Side-chain changes in a minibinder for an NADH:ubiquinone oxidoreductase subunit

The target is an NADH:ubiquinone oxidoreductase 30kDa subunit domain-containing protein.

Target sequence: MPSNLDTENQLVKSLTDQFKNKIKTEYVKHNRIKISTNQDNLKSLATSVKELGFEQVISHGGTDYPDNNVFRIEYHIICVSKKKLRSIMFSIMTEISKDTPEIETLIDIFPSAEFHEQETYENFGITFTGHPRMEKLLLPEDWDDIPPLRKDYILPGRG

Starting binder sequence: MTAEEYREYLKELKAYRYQVFEPIANEDFDLSDEELVALEKLYLSIDKVIRKFYKKWYEAARQ

Co-folded model of the target and the binder:
């Protein structure tokens, strides 16, 4: 029998019932969900995703889309507390203007995001408003020589 | 350890963290649920060490 997506679909349905047109389901597949929204709705979406059991940020990054003059910002969140959800990675994303690269911090929802947001600020110049330590970490001069397996997530400012 | 030694170690750890994330994000690896969870735990362990070593590097660089 083909694998079913009952759990993933139930998670998405609870969000689409709540958010209606304010969110867009980018994909739903085995163990992988991605939902996008406008930046003004990202914190509300993140709160609801946490209420579903996804509390641990495992990755965060930005992507430069120069044709549209936007940064795409993603949070990849997992559930460590519920066996039924443990294999699912829930991704939420938004786009922001590169001209005003500011977005509200999610650290009150995901405390694990604090360091990741500092890394994104240092790498991309995106300010997370409300973050208590929005200062650059002291990067080595050759920070950007790490091989980029995901080149589209690395923005100008690399050496 | 000197600030430079911490910096070199951080570069290696970040490369490993990124390499661990690739199969988590990339469906082409066709991982079982157990393999996926194991990689996620590894990612979190590396991330925790990176955060501690950033703090040590920062302190060493300021001396």
């Amino acid at each position: 029998m083909p694998s079913n997506l009952d759990t993933e679909n139930q998670l998405v349905k609870s969000l689409t019932d709540q958010f209606k047109n304010k969110i867009k389901t980018e994909y739903v597949k085995h163990n992988r969900i991605k939902i996008s929204t406008n930046q003004d709705n990202l914190k509300s979406l993140a709160t609801s995703v946490k209420e579903l059991g996804f509390e641990q940020v495992i990755s965060h990054g930005g992507t430069d889309y120069p044709d549209n003059n936007v940064f795409r910002i993603e949070y990849h969140i997992i559930c460590v507390s519920k066996k039924k959800l443990r294999s699912i990675m829930f991704s939420i994303m938004t786009e922001i203007s590169k001209d005003t690269p500011e977005i509200e911090t999610l650290i009150d929802i995901f405390p694990s995001a604090e360091f990741h947001e500092q890394e994104t600020y240092e790498n991309f110049g995106i300010t997370f408003t409300g973050h208590p330590r929005m200062e650059k970490l002291l990067l080595p001069e050759d920070w950007d020589d790490i091989p980029p397996l995901r080149k589209d997530y690395i923005l100008p400012g690399r050496g | 350890m000197t600030a430079e030694e911490y910096r070199e170690y951080l570069k290696e750890l970040k490369a490993y963290r990124y390499q661990v994330f690739e199969p988590i994000a990339n469906e082409d690896f066709d991982l079982s649920d157990e393999e996926l969870v194991a990689l996620e735990k590894l990612y979190l362990s590396i991330d925790k060490v990176i955060r501690k070593f950033y703090k040590k590097w920062y302190e060493a660089a300021r001396q």

All structures and binding effects described here come from computation, not measurement.

The first trial, A15W/L36T/Y43M, leaves predicted affinity about the same, so the starting design remains the baseline. In the binder's second helix, Y43 packs against target I58 and S59 and hydrogen bonds to the I58 backbone, whereas methionine keeps only the I58 packing. Positions 15 and 36 contribute little contact before or after. The pose shifts, and new hydrogen bonds elsewhere may offset the losses.

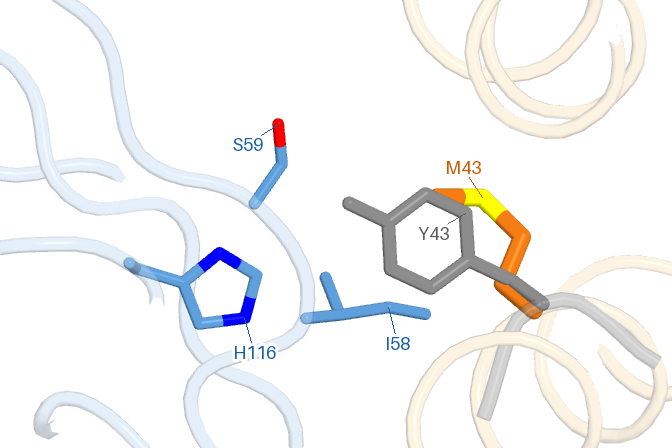
Y43M near target I58, S59 and H116, with the old side chain gray, the new one orange and target residues blue. Throughout, dashed lines are the polar contacts of just the one model drawn; the text follows the consensus of the predictions, so the two can differ.

With I24F, predicted affinity decreases. I24, in the binder's first helix, hydrogen bonds through its backbone to target R32. The variant has no reliable modelled pose, so poor accommodation of the larger ring is only a guess.

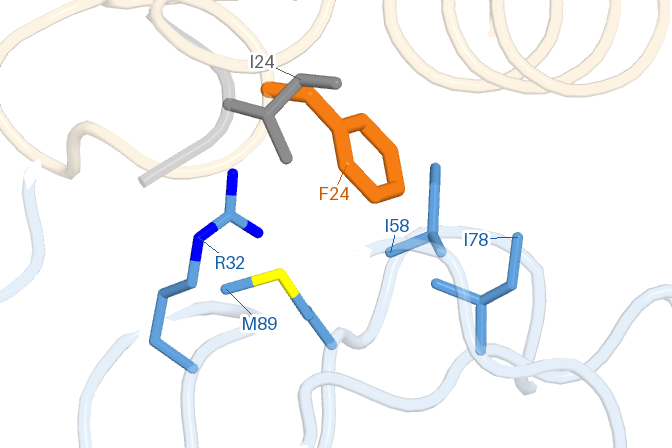
I24F with target R32, I58, I78 and M89.

E27P increases predicted affinity and becomes the baseline. This binder loop position trades its salt bridge to target K29 for packing against Y27 and K29 and a backbone hydrogen bond to H30. The pose shifts, and binder F29 gains a backbone hydrogen bond to target R32. Proline restricts backbone motion and may hold the loop in a suitable shape.

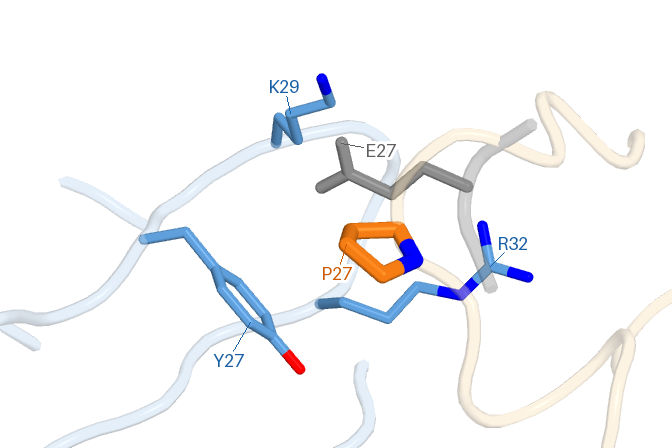
E27P with target Y27, K29 and R32, the old binder overlaid on the new pose.

L36M/Y58K is computed to be favorable, and both changes are carried forward. Binder L36 packs only against target S87, while the longer, flexible methionine also reaches N31 and R32. Farther along the second helix, K58 brushes target E135, an opposite charge, where tyrosine had no steady contact. The pose shifts, and either change could account for the gain.

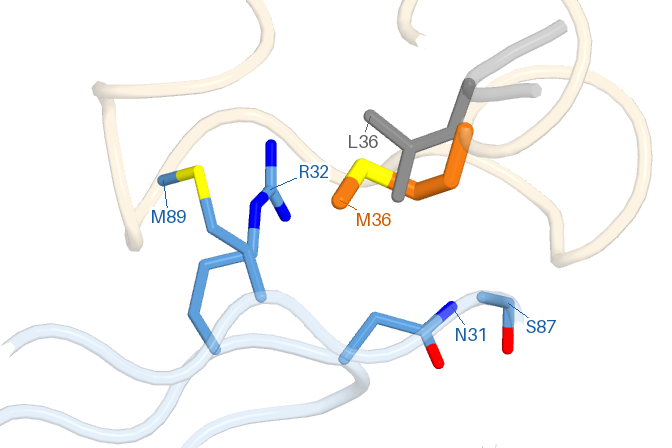
L36M with target N31, R32, S87 and M89.

Predicted affinity decreases sharply with L10M/F21L/D33I. In the binder's first helix, F21 lies against target S59, H76 and M89, but the smaller leucine keeps only S59. Binder I33 packs against target I78 and R86 yet cannot make aspartate's side-chain hydrogen bonds to H30 and N31. Position 10 remains marginal, so the other changes are the likelier causes.

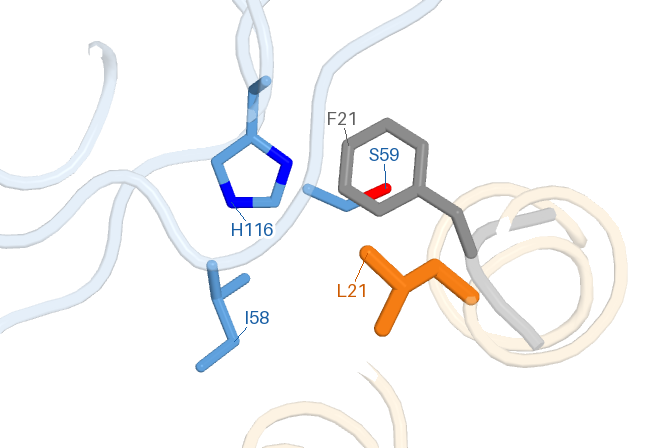
F21L with target I58, S59 and H116, the old binder overlaid on the new pose.

P27L/V37P/L44V is computed to be strongly unfavorable. Binder L27 touches the same target residues as proline, though it should restrain the loop less. P37 loses packing against target R86 and places a helix-disrupting residue in the second helix. The shorter V44 only grazes target Q56 and I58, where leucine packed. Any of these could contribute.

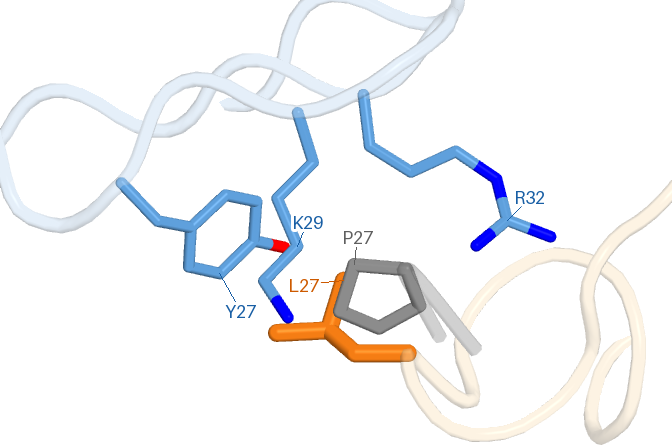
P27L with target Y27, K29 and R32.

F29N/Y54V/W57Y increases predicted affinity, giving a new baseline. Binder N29 preserves the loop's backbone hydrogen bond to target R32, and V54 still packs against F115 and L137. Y57 retains L138 but gives up tryptophan's contacts with L137 and L139, while binder K58 now packs against target L137. Smaller side chains may let the helix settle better, but the contacts do not clearly explain the gain.

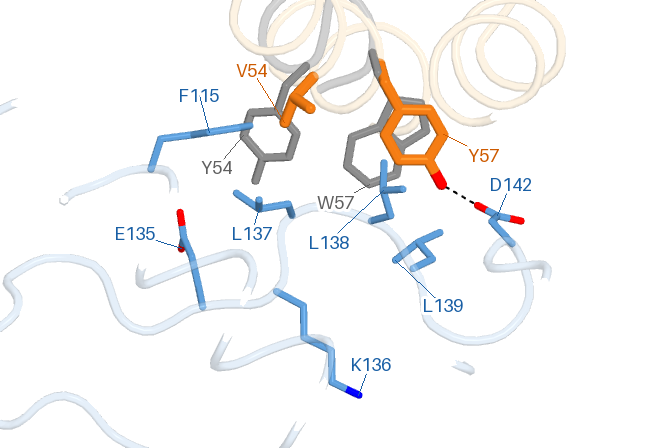
W57Y and Y54V with target F115, E135, K136, L137, L138, L139 and D142.

For A15V/M36L/Y43F, predicted affinity decreases. Binder position 15 still has no steady contact, and L36 keeps target R32 but loses N31 and S87. Without tyrosine's hydroxyl, F43 packs against target I58 and S59 but hydrogen bonds to neither. The binder loop also loses hydrogen bonds to target R32 and H30. Since Y43M was tolerated in the first trial, the missing hydroxyl may not be the whole explanation.

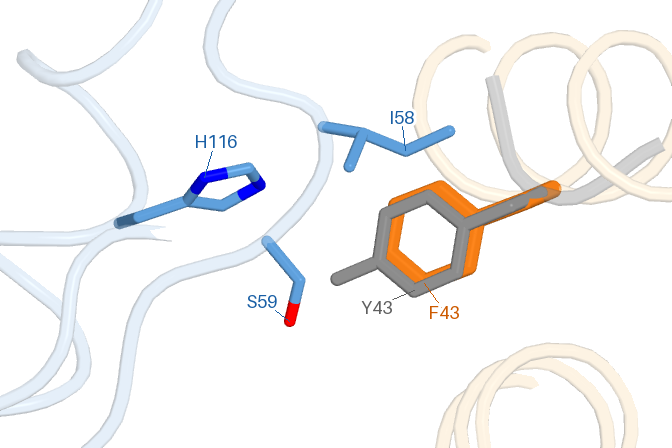
Y43F with target I58, S59 and H116.

K11R/D28P brings a large decrease in predicted affinity. Binder K11 only skims target D142, W143 and D144, and arginine makes no steady contact. In the loop, P28 removes the salt bridge to target K29, and neighboring contacts with Y27 and R32 disappear. Both the lost charge and a distorted loop are plausible causes.

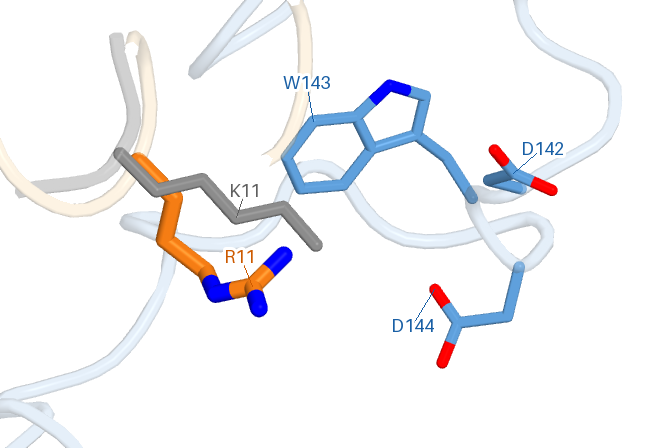
K11R with target D142, W143 and D144.

E22L/I24Y/K58V is computed to be unfavorable. Binder Y24 adds packing against target R32 and I58, but the pose shifts and the loop loses hydrogen bonds to R32 and H30. L22 gives up a faint contact with target R150, and V58 loses lysine's salt bridge to E135 and packing against L137. Together with I24F, this hints that a ring suits position 24 poorly.

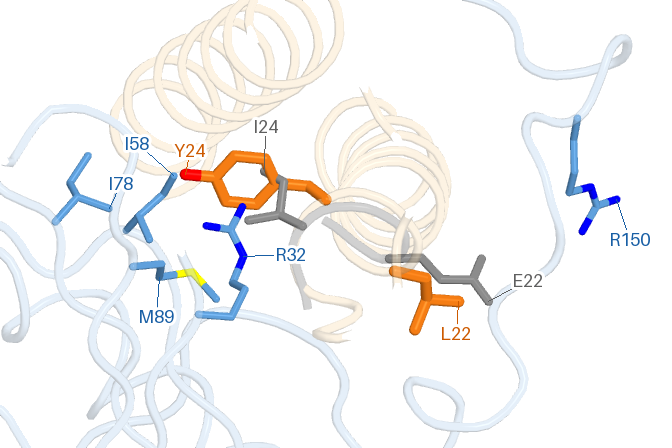
I24Y and E22L with target R32, I58, I78, M89 and R150.

With L44Y/Y57I, predicted affinity decreases steeply. Binder Y44 keeps target I58 but loses Q56, and I57 makes only glancing contact with L137 and L138. The pose shifts, and binder I24, N26 and P27 lose contacts with target M89 or R32. A bulky ring in the middle of the helix may disturb how the whole binder sits.

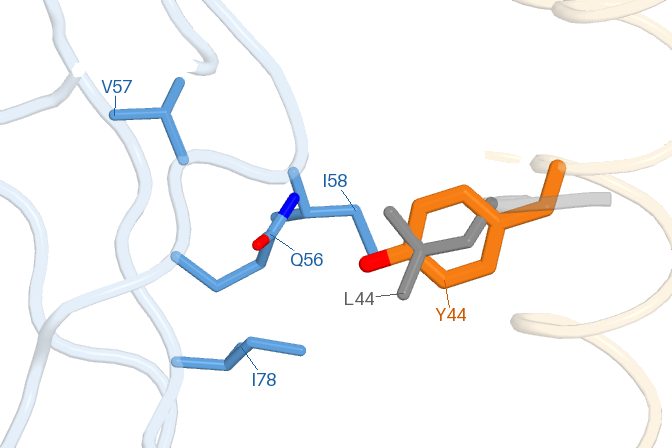
L44Y with target Q56, V57, I58 and I78.

L10M/E40S has little effect on predicted affinity, and the baseline stays. Binder M10 packs against target L138, which leucine only grazed, but binder Y57 loses that same partner. The short S40 gives up glutamate's packing against target I78. These gains and losses may cancel.

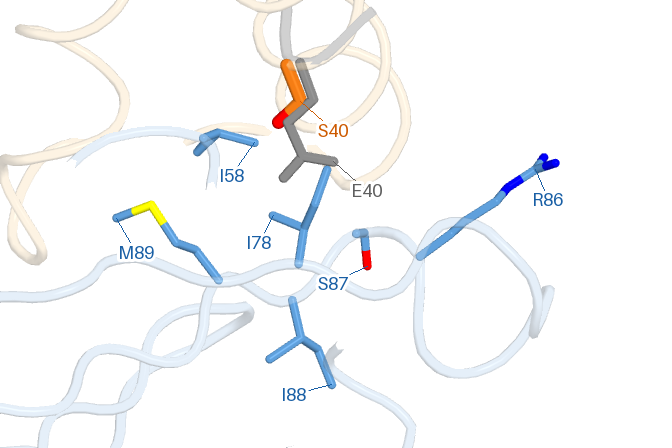
E40S with target I58, I78, R86, S87, I88 and M89.

R17K/R51K is computed to be very unfavorable, although both changes preserve charge. Binder K17 keeps the salt bridge to target E119. K51 still packs against target F115 but loses arginine's hydrogen bonds to H116 and the S112 backbone, and the binder loop loses its bonds to R32 and H30. Lysine offers fewer hydrogen-bonding directions than arginine, but these contacts do not establish which change is responsible.

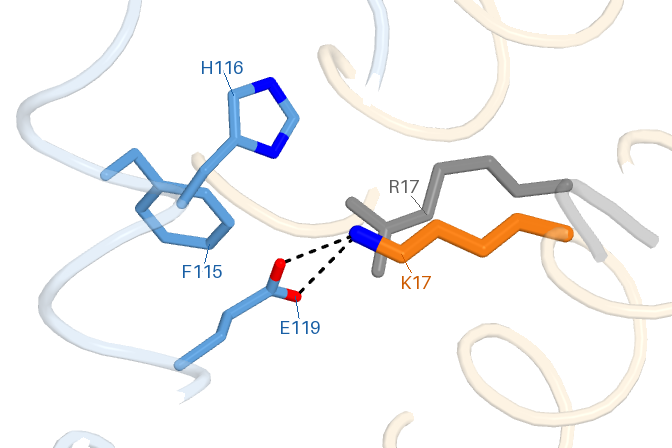
R17K with target F115, H116 and E119.

D47H leaves predicted affinity essentially unchanged and is not kept. In the binder's second helix, D47 sits near the like charge of target E119. Histidine removes that pairing and packs against F115 and H116. Lost hydrogen bonds from binder D30, D33 and R51 may offset the benefit.

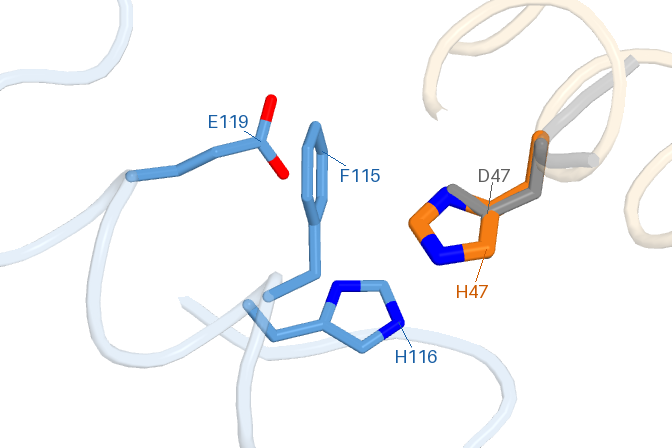
D47H with target F115, H116 and E119.

L44F decreases predicted affinity. The binder's new ring keeps target Q56 and I58 and adds I78, but binder I24 loses target M89, and N26 and N29 lose their backbone hydrogen bonds to R32. This single change suggests that extra bulk here improves local packing at the expense of the fit around the loop.

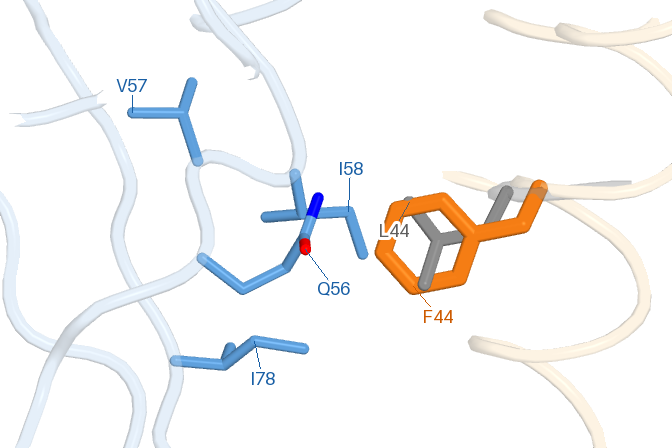
L44F with target Q56, V57, I58 and I78.

R51W is computed to be roughly neutral, so the baseline holds. Binder W51 packs against target F115 without arginine's hydrogen bonds, while binder D47 and Y57 gain bonds to target H116 and the L138 backbone. Arginine's bonds thus appear replaceable, so their loss alone is unlikely to explain the R17K/R51K result.

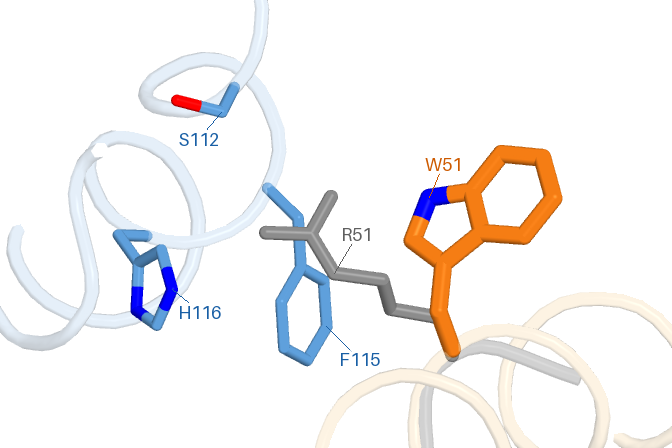
R51W with target S112, F115 and H116.

Predicted affinity increases with L42E/D47H/R51V, which becomes the baseline. Binder H47 packs against target F115 and H116 and now hydrogen bonds to H116, while V51 keeps the F115 packing. Position 42 has no steady contact with either side chain. The pose shifts, bringing binder A3 against target W143 and binder Y6 against L137 and L138. Because D47H alone was neutral, the gain appears to need at least one companion change, perhaps the smaller valine making room for histidine.

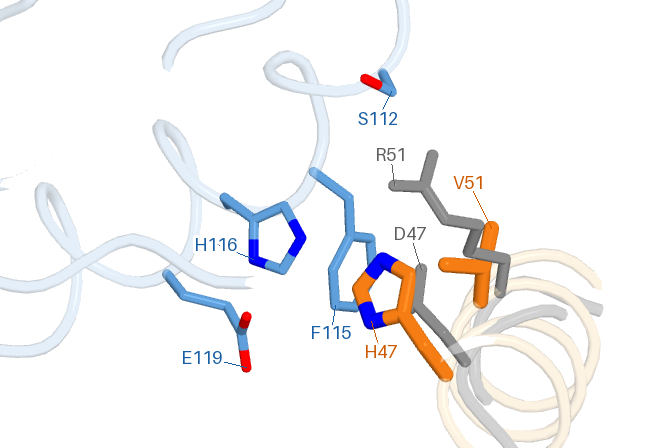
D47H and R51V with target S112, F115, H116 and E119.

This design is the best overall, with a confidently modelled interface and a predicted affinity far above the start. It carries E27P/F29N/L36M/L42E/D47H/R51V/Y54V/W57Y/Y58K.

Final binder sequence: MTAEEYREYLKELKAYRYQVFEPIANPDNDLSDEEMVALEKEYLSIHKVIVKFVKKYKEAARQ

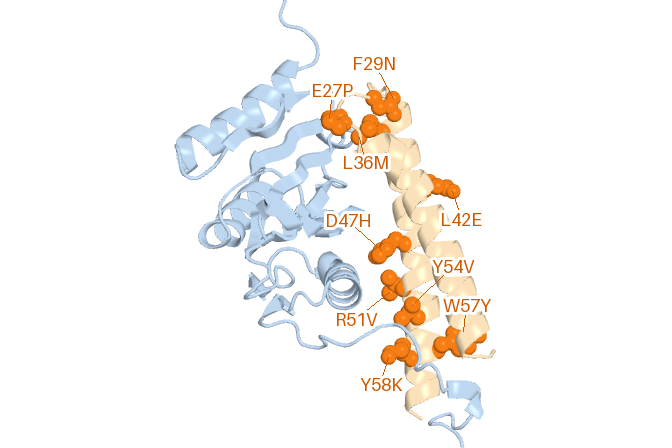
The final complex, with the target pale blue, the binder pale orange and the changed side chains as orange spheres.

The predictions favor a binder loop that offers backbone hydrogen bonds to target R32, with proline at 27 and an acidic residue at 28 facing target K29. Nearby, they favor binder D33 for hydrogen bonds to target H30, N31 and S87, and flexible M36 against N31, R32 and S87. In the center, the preferred binder residues are aromatic F21 and Y43 around target S59, with medium-sized aliphatic I24 and L44 against target M89 and I58, respectively.

Around target F115, H116 and L137, the predictions favor histidine at binder position 47 combined with compact hydrophobic residues at 50, 51 and 54. They also retain binder K14 and R17 opposite target E119, and K58 near E135 and L137. Many of these preferences come from grouped changes and remain tentative. The predictions argue most directly against aromatic rings at binder positions 24 and 44, and less directly against proline at 28 or 37, lysine at both 17 and 51, and added packing that costs the loop its hold on target R32.